The target is a DUF4224 domain-containing protein from Dyella sp.

Target sequence: MIHDALITADELAQVTGYDQDAALKRALTQAGIRWFPGKNGRPWTTISLINAAGGLKVLAQNDDGLYQGNIL

Starting antibody Fv, numbered sequentially along each chain: VH: EVQLVESGPALVKPTQTLTLTCSFSGFSLSDSYISVSWIRQPPGKALEWLALIVILPSNDYITYSSSLKTRLTISKDTSKSQVVLTMTNMDPVDTATYYCARDDLLQPRPSLSYDLWGRGTLVTVSS VL: QPVLTQPPSASGTPGQRVTISCSGSSSDVDIYIASWYQQVPGTAPKLLIYGNNKRLSGVPDRFSGSKSATSASLAISGLQSEDEADYYCAAQGDDEDNALVFGGGTKLTVL

Computed backbone of the complex, before any changes:
């Protein structure tokens, strides 16, 4: 049985390195990953929604990443 | 193929509770990845978003428009393939056409985008 | 609730290009992703543009969308009489209390 897992804003911040919710939302949006505002406006998504966008590789860390155009 | 139909009373008296049903045909809510919104439009006026339910196999997530959240409840009935909206304490200013709309979350689209709408149902609130 | 501002009306003649703007009314709304809906009077809205600039299947290529940080734009080139309708922008908001926000709508008249 395949289980879809909820991915919280804190988990997304750990994986992406974006610790500001606005920057995280922009990164998810630019990567084409569907997200929803949760409690207190904090973004969340799911593994299935990340996979629909092309997988987690679209969120690879980027030291200059607020402007993108790096390794991704 | 997949269709949404809104149903509910055409006339409601002030203070009464409105219950609207969005019925899906040709589609099961079980093991689905969709979001359903209720949106209303007073005669001659703009669209106004009311409520959203995100339906996932593991859980549902619900949110309401801030101005109306104390009056709204959204739920699903999987056995009937329905999404239900309840709005309490109706007032003549709530007279509007009420729509339900669906976004298929597994489509390769990056945001909420409602590509399937019901025809709408007019609710008049009058004494 | 956050507000997206559209001009209340727009007009053009057949063959012209018309642009309808959509902008946030405050710092509370950041247009991350815009969509556009067409509503012929008496009917439900129909999705035209999603993801800022992607056309839904079956939408003519004379419809195009674009976005900047706080605004979005719908352009209709080669205007036709059947394009006469109301047009709404919508955006995904940034908190649960405004997850979906609609603009006030633009009535397009084809002269």
């Amino acid at each position: 049985m395949i289980h879809d897992a909820l991915i919280t804003a804190d988990e997304l911040a750990q994986v992406t390195g974006y610790d500001q919710d606005a920057a995280l939302k922009r990164a998810l949006t630019q990567a084409g990953i569907r997200w929803f505002p949760g409690k207190n406006g904090r973004p969340w998504t799911t593994i299935s929604l990340i996979n629909a966008a092309g997988g987690l590789k679209v969120l690879a860390q980027n030291d200059d990443g607020l402007y993108q155009g790096n390794i991704l | 193929e997949v269709q949404l139909v809104e149903s509910g009373p055409a006339l409601v008296k002030p203070t009464q509770t409105l219950t609207l049903t969005c019925s899906f045909s040709g589609f099961s809510l079980s093991d689905s990845y969709i979001s359903v919104s209720w949106i209303r439009q007073p005669p001659g006026k703009a669209l106004e978003w009311l409520a959203l339910i995100v339906i996932l196999p593991s859980n549902d997530y619900i949110t309401y428009s801030s101005s109306l959240k104390t009056r709204l409840t959204i739920s699903k009935d999987t056995s009937k393939s329905q999404v239900v909206l309840t709005m309490t304490n109706m007032d003549p200013v709530d007279t509007a056409t009420y729509y339900c709309a669906r976004d298929d979350l597994l489509q390769p689209r990056p945001s909420l985008s409602y590509d399937l709408w019901g025809r709408g149902t007019l609710v008049t609130v009058s004494s | 609730q956050p507000v997206l501002t559209q001009p209340p009306s727009a007009s053009g003649t057949p063959g012209q290009r018309v642009t309808i703007s959509c902008s946030g009314s405050s710092s509370d709304v950041d247009i991350y992703i815009a969509s556009w809906y067409q509503q012929v009077p008496g009917t439900a809205p129909k999705l035209l543009i999603y993801g800022n600039n992607k056309r839904l299947s079956g939408v003519p290529d004379r419809f195009s969308g674009s976005k900047s940080a706080t605004s979005a734009s719908l352009a209709i080139s080669g205007l036709q009489s059947e394009d006469e309708a109301d047009y709404y922008c919508a955006a995904q908001g940034d908190d649960e209390d405004n997850a979906l926000v609609f603009g006030g709508g633009t009535k397009l008249t084809v002269l």

All structures are computed rather than measured, so every effect on binding is a prediction.

Model output for heavy-chain p.Tyr61Arg indicates essentially unaltered binding to the target. In CDR-H2, the tyrosine rests against target Trp44, and arginine keeps that contact, perhaps because its long side chain and flat guanidinium group can also lie along an indole ring. The starting design remains the parent, the best design so far, on which the next variant is built.

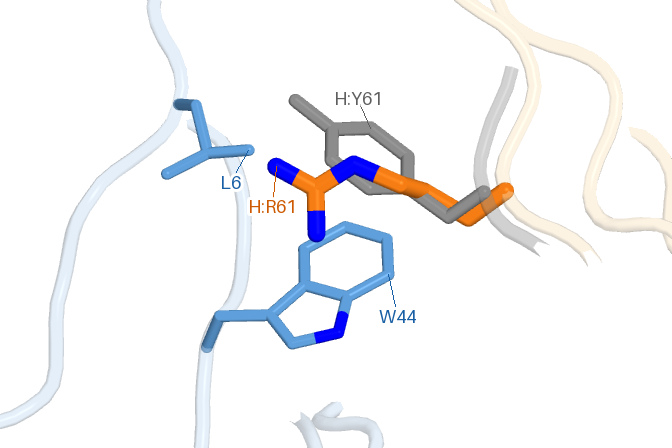
Heavy-chain p.Tyr61Arg, with the old side chain in gray, the new one in orange and target Leu6 and Trp44 in blue. Each close-up shows one of several predicted models, with close polar atoms joined by dashes; the text goes by what most predictions agree on, which may be fewer bonds.

For light-chain p.Tyr32Ser, the predicted consequence is that binding improves. The CDR-L1 tyrosine lies against target Lys25, Arg26 and Trp35, whereas serine makes no lasting contact. The pose shifts: heavy-chain Ser35 and Leu52 meet target Phe36, heavy-chain Leu56 moves from target Trp44 to Thr46, and heavy-chain Tyr33 loses its contact with target Asp4 and its hydrogen bond to target Ser48. Removing the ring may let the heavy chain settle around Phe36. This variant becomes the parent.

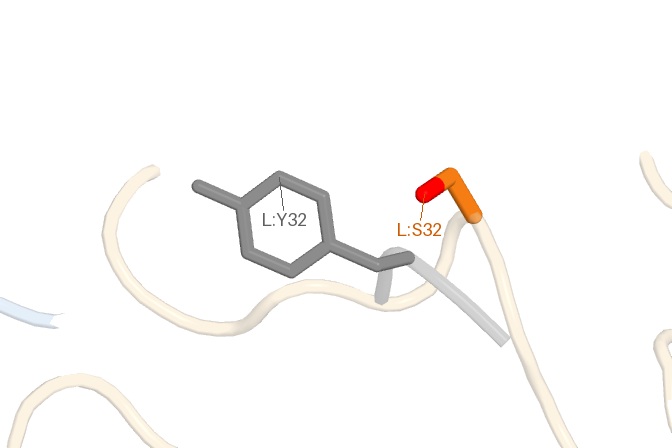
Light-chain p.Tyr32Ser, with the previous binder superimposed on the new pose.

The modelled interface after light-chain p.Asp94Pro is plausibly more stable. In the parent, this CDR-L3 aspartate shares a main-chain hydrogen bond with target Gly41, while proline only grazes target Asn40 and Gly41. Light-chain Asp95 now packs against target Asn40 instead of bonding to its backbone. Since hydrogen bonds are lost, the benefit may come from proline restraining the loop in a suitable shape. The mutation is carried forward alongside light-chain Ser32.

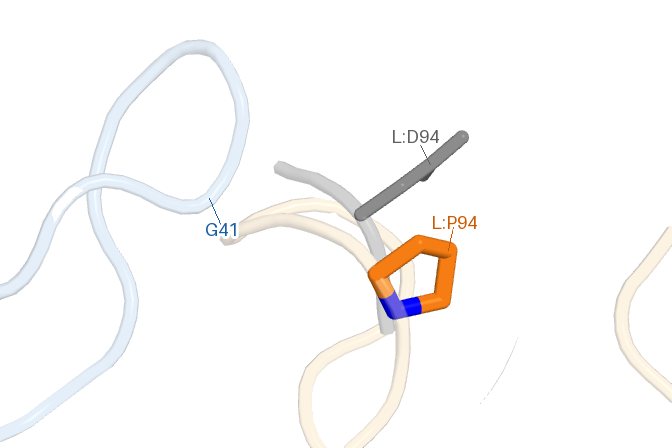
Light-chain p.Asp94Pro beside target Gly41.

Incorporating light-chain p.Ile33Asp is expected to reduce affinity. The CDR-L1 isoleucine touches target Trp35, whereas aspartate sits against target Thr29. Heavy-chain hydrogen bonds form to target Ser48 and Asp4, but some packing on target Phe36 and Leu49 disappears. A carboxylate is probably a poor substitute for a hydrocarbon beside tryptophan, and the parent is kept.

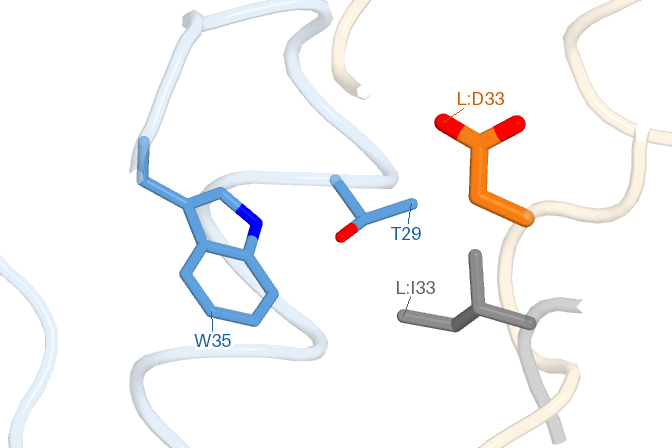
Light-chain p.Ile33Asp with target Thr29 and Trp35.

Model output for light-chain p.Ser32Tyr shows impaired binding. The restored tyrosine reaches target Lys25 where serine had no stable partner, and light-chain Ile33 gains target Thr29, but light-chain Asp95 leaves target Asn40. The preference for serine thus persists with light-chain Pro94 in place, and serine stays.

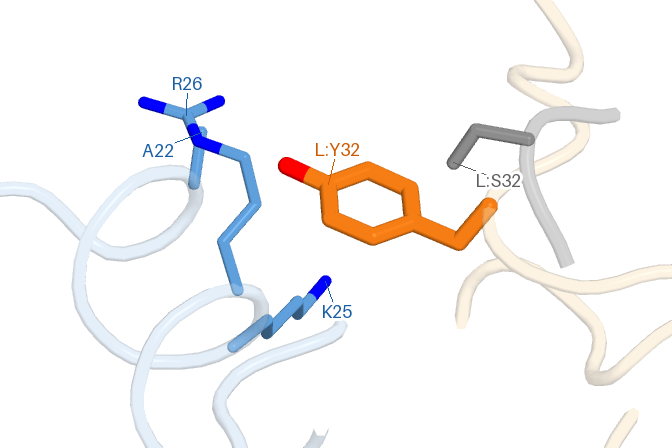
Light-chain p.Ser32Tyr with target Ala22, Lys25 and Arg26.

With heavy-chain p.Ser111Ile, predicted binding worsens. This CDR-H3 serine hydrogen-bonds to the backbone of target Trp35 and packs against target Phe36. Isoleucine has no hydroxyl and only brushes target Arg34 and Trp35, while heavy-chain Ser35 and Leu52 also part from Phe36. Both the missing bond and the added bulk may contribute.

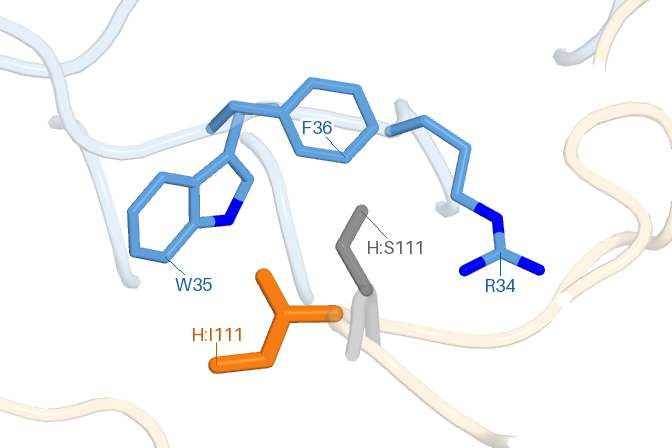
Heavy-chain p.Ser111Ile with target Arg34, Trp35 and Phe36.

The computed interface after heavy-chain p.Leu112Met is plausibly less stable. The CDR-H3 leucine rests on target Pro37, whereas methionine contacts target Phe36, and light-chain Asp95 loses target Asn40. Hydrophobicity alone appears insufficient here, and the branched leucine may fit the proline ring better than a flexible, unbranched chain does.

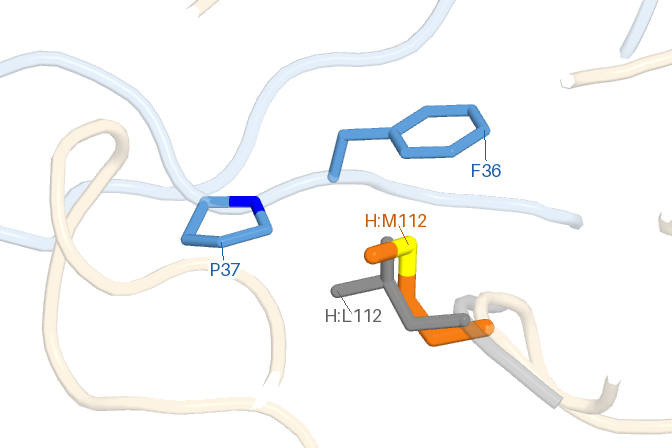
Heavy-chain p.Leu112Met with target Phe36 and Pro37.

Introducing heavy-chain p.Leu105Ile is predicted to lower affinity. Both isomers reach from CDR-H3 to target Arg34, Phe36 and Leu49, but with isoleucine, heavy-chain Ser35 and Leu52 lose Phe36 and heavy-chain Leu56 loses target Thr46. Branching closer to the backbone may disturb the surrounding packing even though the residue keeps its own partners.

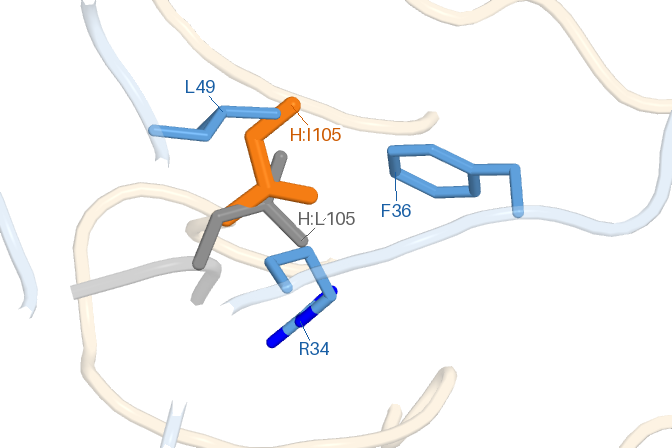
Heavy-chain p.Leu105Ile with target Arg34, Phe36 and Leu49.

Model output for light-chain p.Ala99Trp points to severely impaired binding. The CDR-L3 alanine scarcely reaches target Pro37, while tryptophan presses on target Phe36 and Pro37 and the pose shifts. New contacts form, including a hydrogen bond from heavy-chain Tyr61 to the Pro37 backbone, but heavy-chain Ser35 and Leu52 leave Phe36 and heavy-chain Leu56 trades target Thr46 for Trp44. The large ring seems to displace a better arrangement.

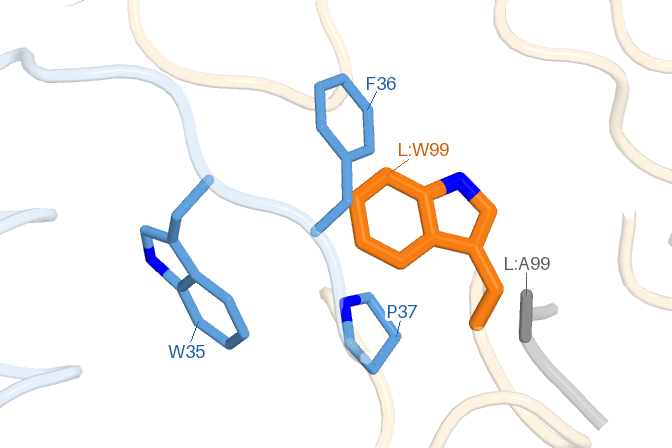
Light-chain p.Ala99Trp with target Trp35, Phe36 and Pro37.

For heavy-chain p.Ser111Thr, the computed consequence is that binding worsens. Threonine preserves the serine's hydrogen bond to the target Trp35 backbone and its contact with target Phe36, and adds packing on Trp35, yet heavy-chain Leu52 loses Phe36. Together with the isoleucine variant, this suggests that the site has little room for a branched side chain, even one bearing a hydroxyl.

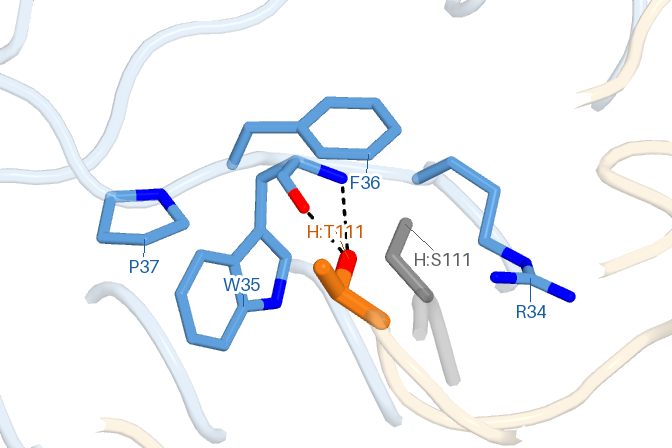
Heavy-chain p.Ser111Thr with target Arg34, Trp35, Phe36 and Pro37.

The interface after light-chain p.Glu96Leu is predicted to be much less stable. The CDR-L3 glutamate lies along target Gly38 and Lys39 and shares a main-chain hydrogen bond with Gly38. Leucine retains only the packing on Gly38. Loss of the bond suggests a change in loop position, and an acidic side chain probably also suits the nearby lysine better.

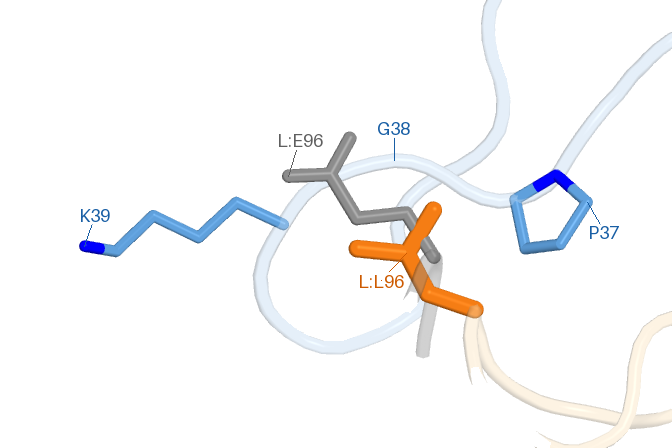
Light-chain p.Glu96Leu with target Pro37, Gly38 and Lys39.

Incorporating heavy-chain p.Tyr33Arg is expected to weaken affinity. Both residues pack from CDR-H1 against target Ser48, and arginine adds a hydrogen bond to it. Heavy-chain Ser58 also bonds to the target Asp4 backbone, but heavy-chain Leu52, Leu56 and Tyr61 lose target Phe36, Leu49 and Leu6, respectively. The polar gains apparently fail to repay the lost hydrophobic packing.

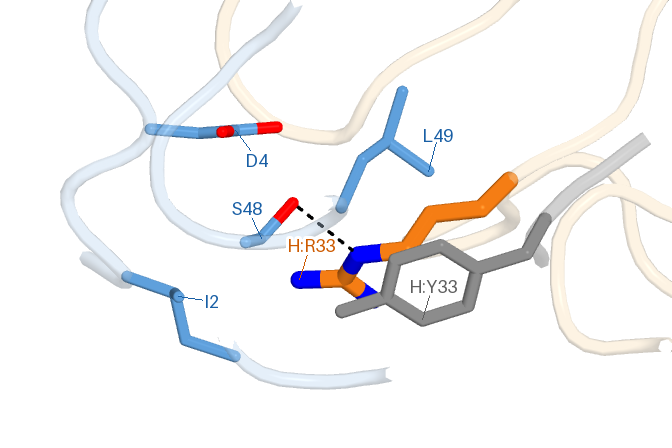
Heavy-chain p.Tyr33Arg with target Ile2, Asp4, Ser48 and Leu49.

Model output for heavy-chain p.Leu52Gln indicates impaired binding. The CDR-H2 leucine sits against target Phe36, whereas glutamine hardly meets the ring, and heavy-chain Ser35 loses it as well. A polar amide is likely a poorer neighbour for this aromatic surface.

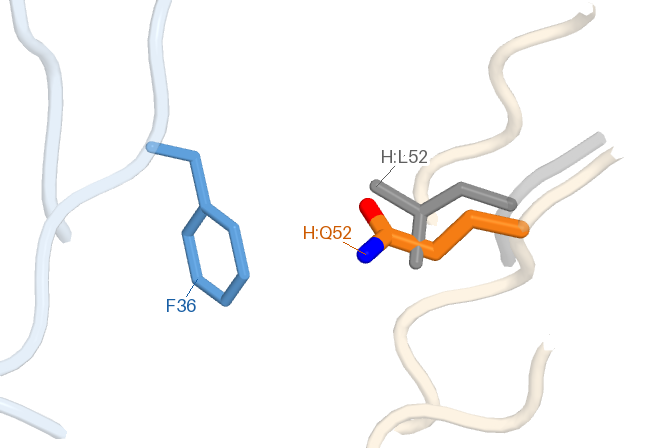
Heavy-chain p.Leu52Gln beside target Phe36.

With heavy-chain p.Asp103Asn, predicted binding worsens sharply. The CDR-H3 aspartate forms a salt bridge with target Arg34, while asparagine holds no persistent target contact. The backbone hydrogen bonds from heavy-chain Asp104 and Pro110 to Arg34 also vanish. Because the two side chains are similar in size, the charge is probably what seats the arginine in the loop.

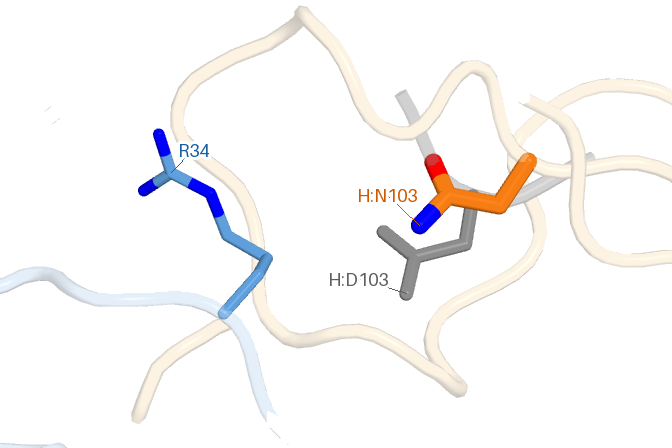
Heavy-chain p.Asp103Asn beside target Arg34.

The modelled interface after heavy-chain p.Leu56Asp is far less stable. This CDR-H2 leucine covers target Thr46 and Leu49, but aspartate makes only glancing contact with Thr46. Heavy-chain Ser35 and Leu52 lose target Phe36, and heavy-chain Tyr61 loses target Leu6. A short, charged group likely pays to shed water here and returns little packing.

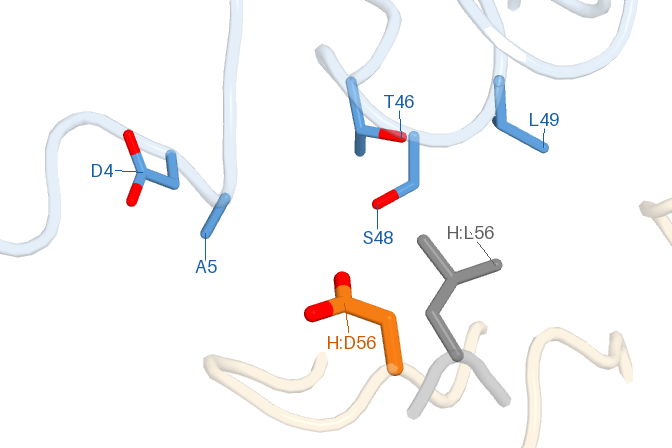
Heavy-chain p.Leu56Asp with target Asp4, Ala5, Thr46, Ser48 and Leu49.

Introducing heavy-chain p.Asp104Tyr is predicted to reduce affinity greatly. Either residue hydrogen-bonds to target Arg34 through its backbone, so the contacts do not explain the result. Aspartate may help to shape CDR-H3 or supply negative charge near the arginine.

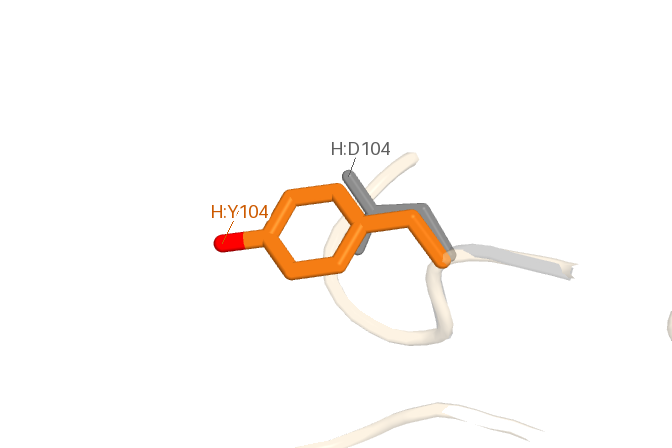
Close-up of heavy-chain p.Asp104Tyr.

The best design overall carries light-chain p.Tyr32Ser + p.Asp94Pro and none of the other mutations. It is predicted to bind far better than the starting Fv, with moderate confidence in the modelled interface.

Final sequence: VH: EVQLVESGPALVKPTQTLTLTCSFSGFSLSDSYISVSWIRQPPGKALEWLALIVILPSNDYITYSSSLKTRLTISKDTSKSQVVLTMTNMDPVDTATYYCARDDLLQPRPSLSYDLWGRGTLVTVSS VL: QPVLTQPPSASGTPGQRVTISCSGSSSDVDISIASWYQQVPGTAPKLLIYGNNKRLSGVPDRFSGSKSATSASLAISGLQSEDEADYYCAAQGPDEDNALVFGGGTKLTVL

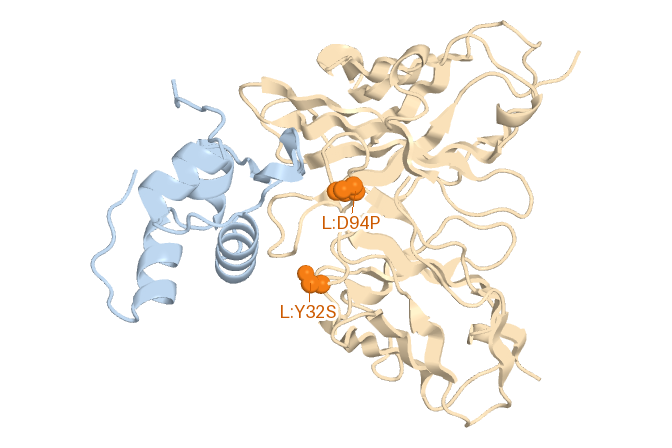
The final complex, with the target in pale blue, the binder in pale orange and the side chains that differ from the start as orange spheres.

The predictions favor a binder that follows the target from Arg34 to Asn40. Target Arg34 calls for a carboxylate at heavy-chain position 103, supported by CDR-H3 backbone hydrogen bonds, with aspartate preferred to tyrosine at 104. The surface formed by target Phe36, Pro37, Thr46 and Leu49 suits leucines at heavy-chain positions 52, 56, 105 and 112. Target Trp35 is best served by the small hydroxyl side chain of heavy-chain Ser111 and by nonpolar light-chain Ile33, and target Gly38 and Lys39 by light-chain Glu96. Small residues are favored at light-chain positions 32 and 99, as is proline at 94. Arginine can replace tyrosine at heavy-chain position 61, but is disfavored at heavy-chain position 33.

The predictions argue against removing the acidic side chains named above, putting polar groups on the hydrophobic contacts, branching near the backbone at heavy-chain positions 105 and 111, and adding bulk that gains local contacts at the expense of heavy-chain packing around target Phe36.